User: A tryptophan in a loop stands out at this site on a thermonuclease family protein from Sphingomonadaceae.

The target is: MFSGVVRYVGDGDSLCIGPKGKPDRWVEVRLADFNAPELNERGGQRAKALLRQLAMGRRLVCTAGRRSYDRVVAACTRDGRAVGDELRRRGGTEGGR

The starting minibinder is: MKFKKLNITLSEMKKIYEILKSLDFNASLYKTPDGSIVLEIFYKGKTYILITDDNDDIYYMIR

How do they meet?

Expert: The structures and outcomes here are all computed, not measured. Binder Phe3 and Ile51 rest against that tryptophan, Trp26, and target Pro23. Binder Glu40 and Ile49 meet target Tyr8, and salt bridges lie around these patches. Each variant edits the template, meaning the best binder so far.

User: What does F42Y do in the second strand?

Expert: It ranks about level with the template and is not kept. Binder Phe42 touches target Leu39, whereas tyrosine hydrogen-bonds to target Lys48, apparently an even trade.

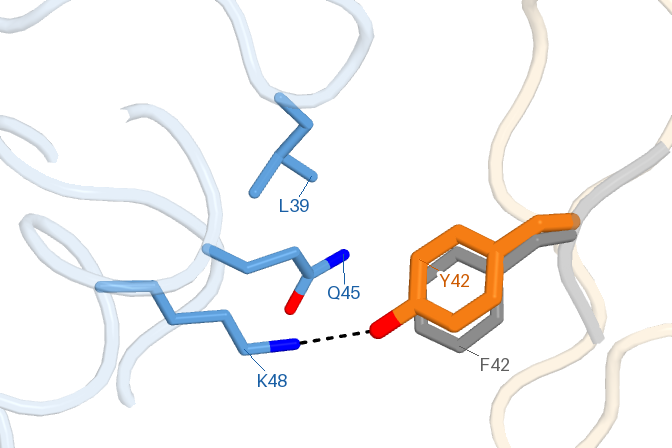
F42Y, with the old side chain gray, the new one orange, and target Leu39, Gln45 and Lys48 blue. In every panel, a dashed line is a polar contact in that particular model; some don't hold up in repeat predictions, and the text doesn't count them.

User: And D34Y, in a loop?

Expert: That is a predicted loss. Binder Asp34 forms a salt bridge with target Arg7. Tyrosine lies against Arg7 and bonds to its backbone, which probably cannot replace the charge pairing.

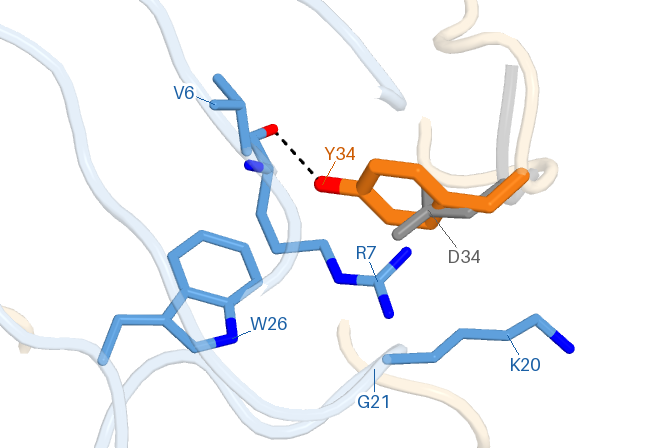
D34Y beside target Arg7, Lys20 and Trp26.

User: What about D34L, E40D and D54S together?

Expert: They rank far lower. The original acids pair with target Arg7, Lys48 and Lys22, respectively. Removing or shortening them may be the cost, but the variant cannot be placed reliably, so its contacts are unknown.

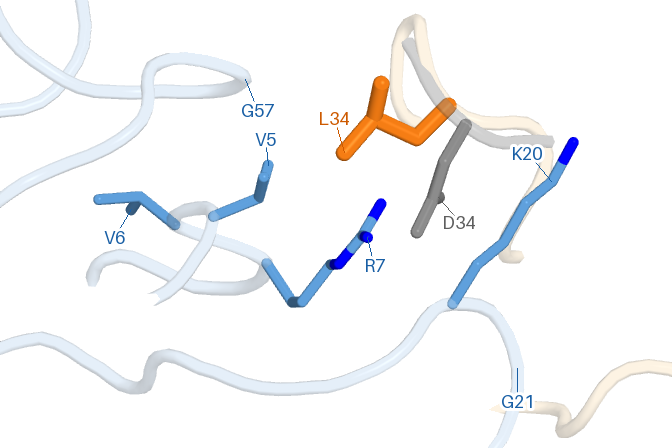
D34L near target Arg7, Lys20 and Gly21.

User: How do F3Y, Y30A and D34E fare?

Expert: They are predicted to weaken binding greatly. In the template, these positions meet target Pro23 and Trp26, Arg52, and Arg7, respectively. Alanine cannot keep the hydrogen bond to Arg52, but the modelled arrangement is uncertain and no single edit can be blamed.

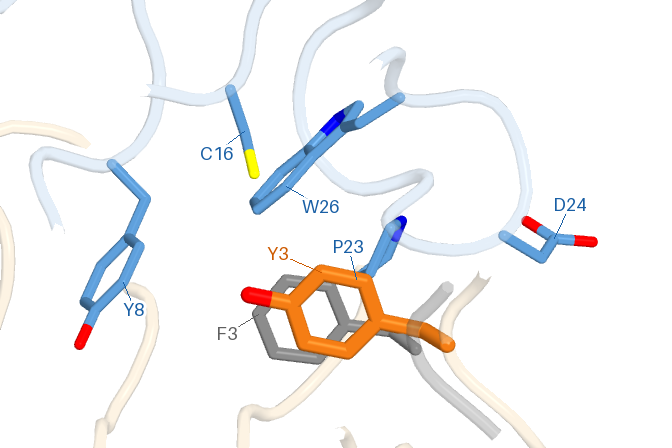
F3Y among target Cys16, Pro23 and Trp26.

User: And F3Y with T32S and D34L?

Expert: This is a large predicted loss, with no dependable structure. Binder Thr32 only grazes target Arg7 and Met56, and leucine cannot keep the salt bridge to Arg7, but the effects are not separable.

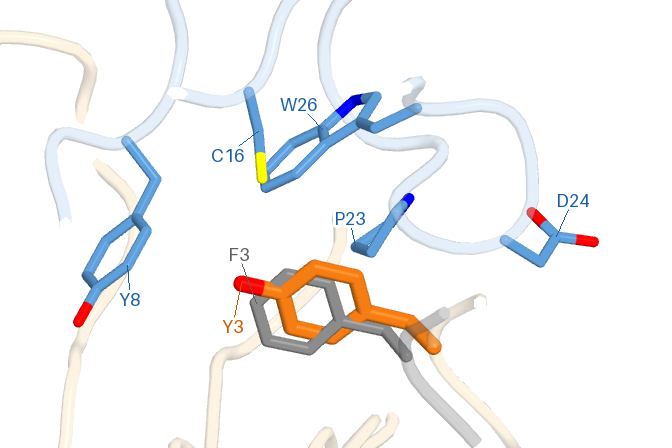
F3Y with target Tyr8, Pro23 and Trp26.

User: What comes of M1V, F3L and Y59I?

Expert: The variant ranks lower. Binder Val1 reaches target Glu28 but loses a backbone pairing with Asp70. Binder Leu3 no longer touches target Trp26, and Ile59 gives up the tyrosine's contact with target Pro23 and Asp24. Smaller side chains may cover this patch less well than rings.

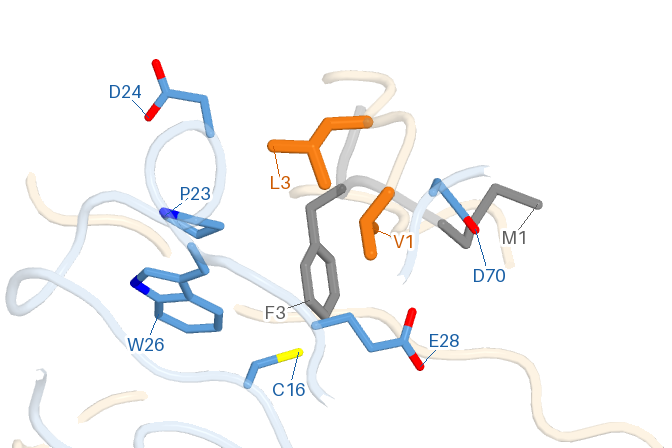
M1V and F3L near target Pro23, Trp26, Glu28 and Asp70.

User: What does F3Y do alone?

Expert: It ranks far lower. Like phenylalanine, tyrosine sits against target Pro23 and Trp26, and it adds Cys16, so the contacts do not explain the drop. Plausibly its hydroxyl is costly to bury in this nonpolar spot. The edit may also account for much of the loss in the earlier combinations containing it.

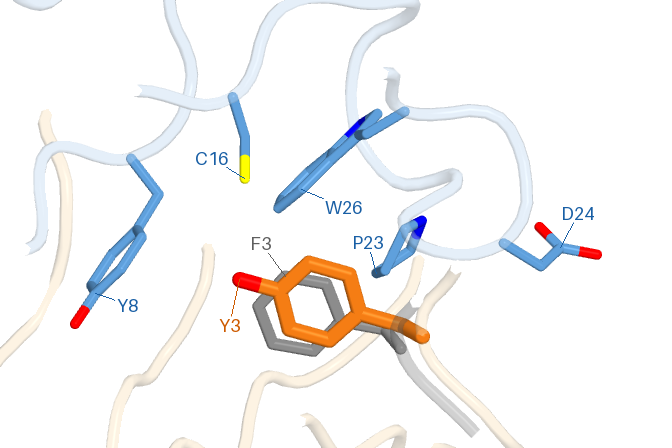
F3Y beside target Cys16, Pro23 and Trp26.

User: How about Y30F, D34W and R63G?

Expert: Predicted binding weakens sharply. Binder Phe30 lacks the hydroxyl that bonds to target Arg52. Binder Trp34 leans on target Arg7, Lys20 and Met56 without a charge, and Gly63 forfeits salt bridges to target Asp11 and Glu28. Any of these could contribute.

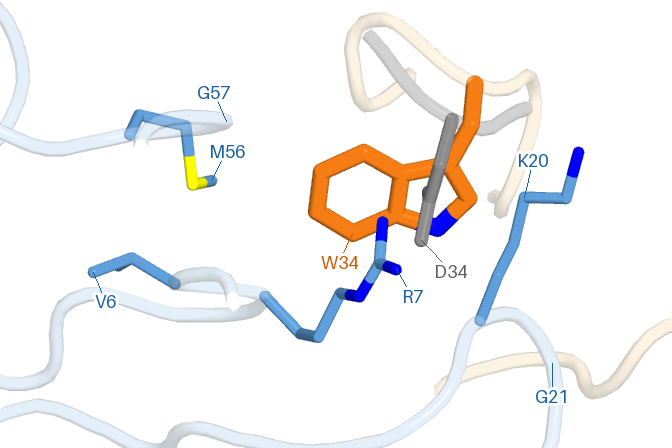
D34W near target Arg7, Lys20 and Met56.

User: And D34E by itself?

Expert: It ranks lower. Glutamate keeps the salt bridge to target Arg7 and the contact with Lys20, so no lost contact explains it. Taken with D34Y, this suggests that both aspartate's charge and its short reach matter.

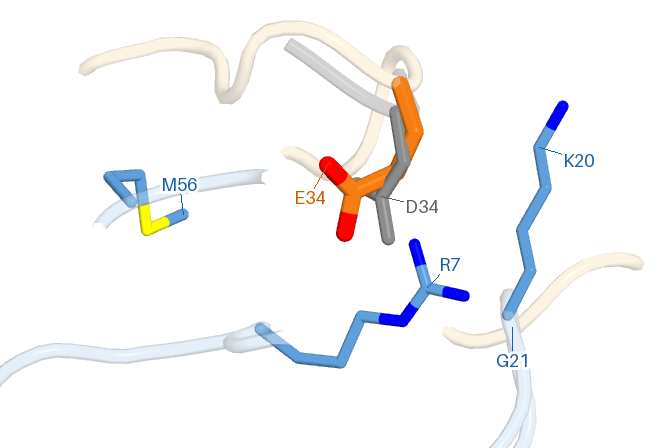
D34E beside target Arg7 and Lys20.

User: What does M1S do at the binder's amino terminus?

Expert: It brings a predicted gain and joins the template. Binder Met1 bonds through its backbone to target Asp70. Serine instead hydrogen-bonds to the backbone of target Pro23 and Trp26 and touches Asp24, while binder Lys2 gains a salt bridge to target Glu28. A small polar residue seems to let the terminus settle closer to this patch.

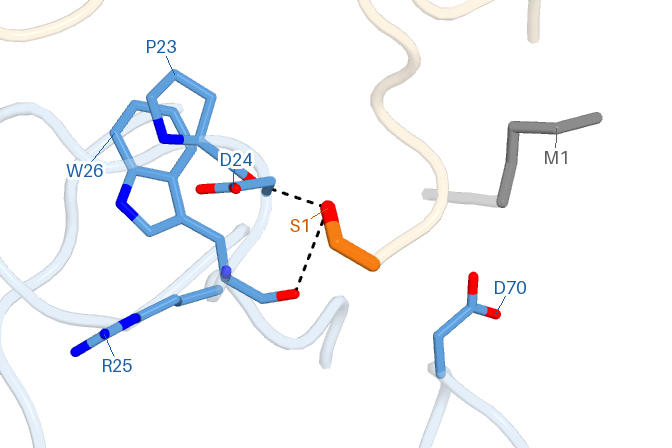
M1S, with the old binder laid onto the new pose, near target Pro23, Trp26 and Asp70.

User: What about K2R, S28V and Y59H?

Expert: The variant ranks higher, and all three edits carry forward. Binder Arg2 keeps the salt bridge to target Glu28 and bonds through its backbone to Asp70, though it approaches the target's positive Arg71. Binder His59 touches target Pro23 and Asp24 as tyrosine does, and binder position 28 makes no lasting contact either way. Arginine may seat the terminus better, but no variant isolates it.

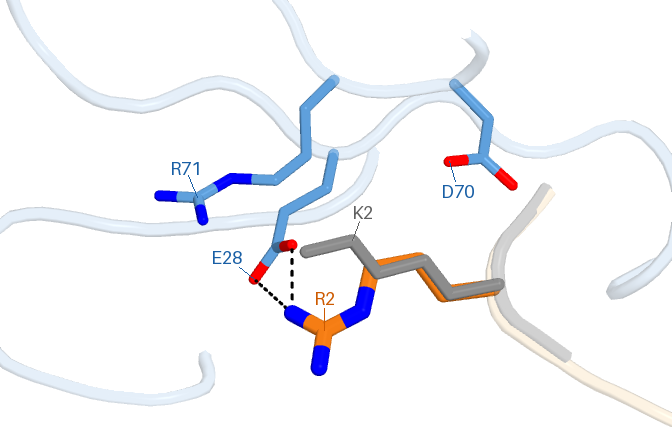
K2R with target Glu28, Asp70 and Arg71.

User: And K4R, F25Y and D54E?

Expert: The ranking hardly moves, so the template stays. Binder positions 4 and 25 hold no steady contact. Like aspartate, binder Glu54 pairs with target Lys22 and bonds backbone to backbone with Gly21, so extra length appears tolerable here.

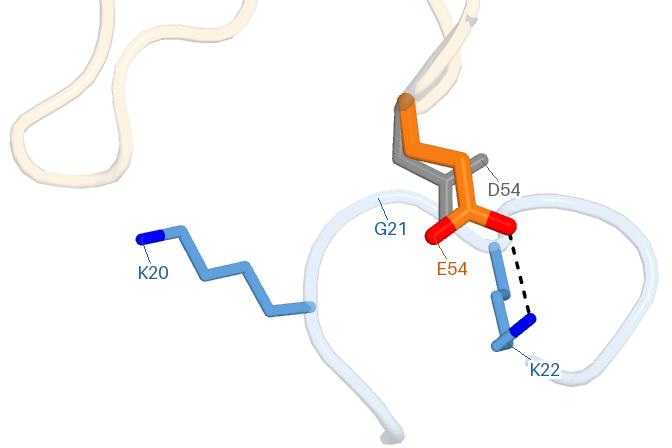
D54E beside target Lys20, Gly21 and Lys22.

User: What happens with D53F in the third strand?

Expert: A large predicted loss follows. Binder Asp53 touches target Pro23, whereas phenylalanine finds no stable partner, and binder Ser1 loses its bond to target Trp26. New contacts appear elsewhere, suggesting that the bulky ring shifts the whole binder.

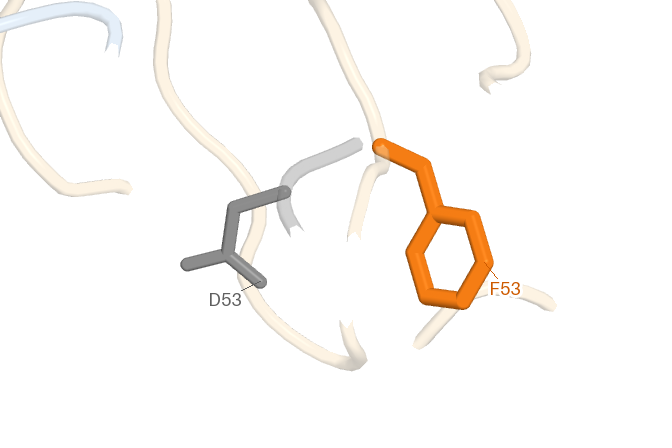
D53F, with the old binder laid onto the new pose and no target residue close enough to draw.

User: And E18K, in the helix?

Expert: It is essentially neutral in the ranking and is not adopted. Neither side chain engages the target, which probably explains why reversing the charge matters so little.

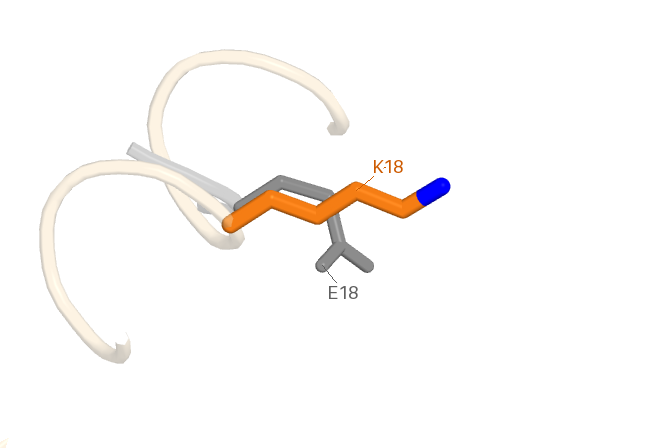
E18K, with no target residue close enough to draw.

User: How do S1D, E40D and I51L compare?

Expert: They are predicted to weaken binding. Binder Asp1 loses serine's hydrogen bonds and sits near the like-charged target Asp70, while binder Arg2 loses its salt bridge to target Glu28. Binder Asp40 and Leu51 keep their predecessors' contacts. That points toward S1D, though it is not tested alone.

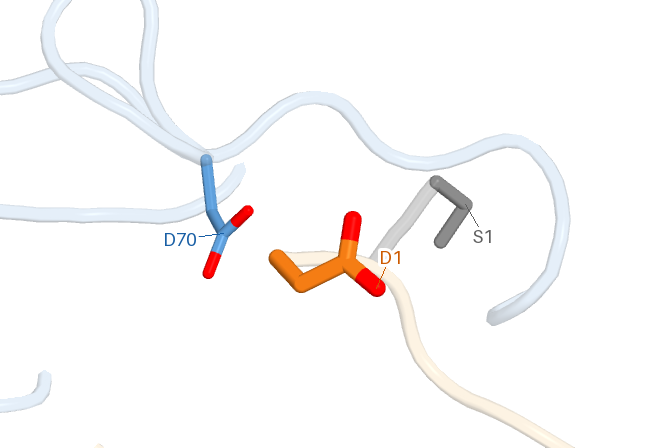
S1D near target Asp70, with the old binder laid onto the new pose.

User: What about F42Y, I49T and D57E?

Expert: They leave the ranking about unchanged and are not kept. Binder Tyr42 stays against target Leu39 and bonds to Lys48. Binder Thr49 retains isoleucine's contact with target Tyr8 and adds a hydrogen bond, while binder position 57 remains uninvolved. The new bonds may only repay the cost of taking hydroxyls out of water.

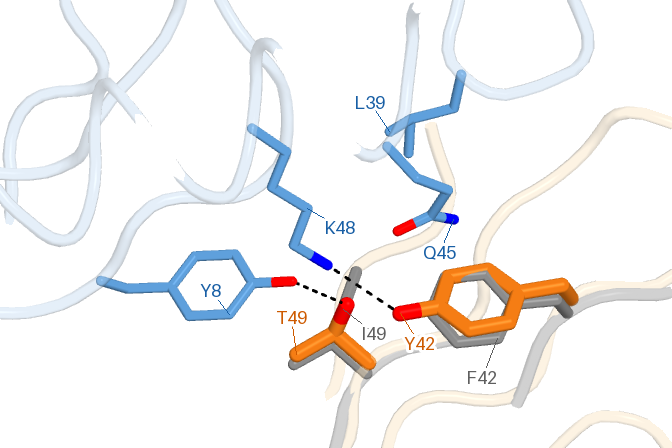
F42Y and I49T near target Tyr8, Leu39 and Lys48.

User: Which design ranks highest overall?

Expert: The one carrying M1S, K2R, S28V and Y59H, which outranks the start and has a confidently predicted interface.

Its sequence is: SRFKKLNITLSEMKKIYEILKSLDFNAVLYKTPDGSIVLEIFYKGKTYILITDDNDDIHYMIR

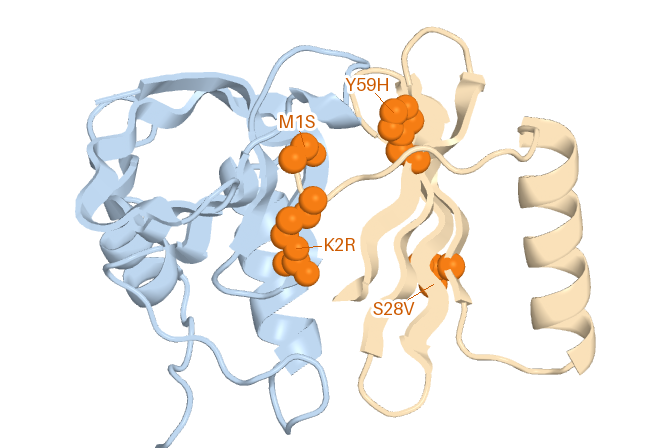
The final complex, with the target pale blue, the binder pale orange and the side chains that differ from the start as orange spheres.

User: What does this target want from a binder?

Expert: The predictions favor nonpolar cover for target Pro23 and Trp26, supplied by binder Phe3 and Ile51, with a ring at position 59 alongside. They favor a small hydrogen-bonding serine at binder position 1, followed by a positive residue facing target Glu28.

Around that patch, the best design matches charges: binder Asp34 with target Arg7, binder Glu40 with target Lys48, either acid at binder position 54 with target Lys22, and binder Arg63 with target Asp11 and Glu28. The evidence for positions 40, 51, 59 and 63 comes only from contacts and combined edits. Binder positions 42 and 49, facing target Leu39 and Tyr8, accept hydroxyls without a predicted benefit.

The predictions argue against tyrosine at binder position 3, a longer or aromatic replacement for Asp34, a bulky ring at position 53 and, less certainly, an acid at position 1.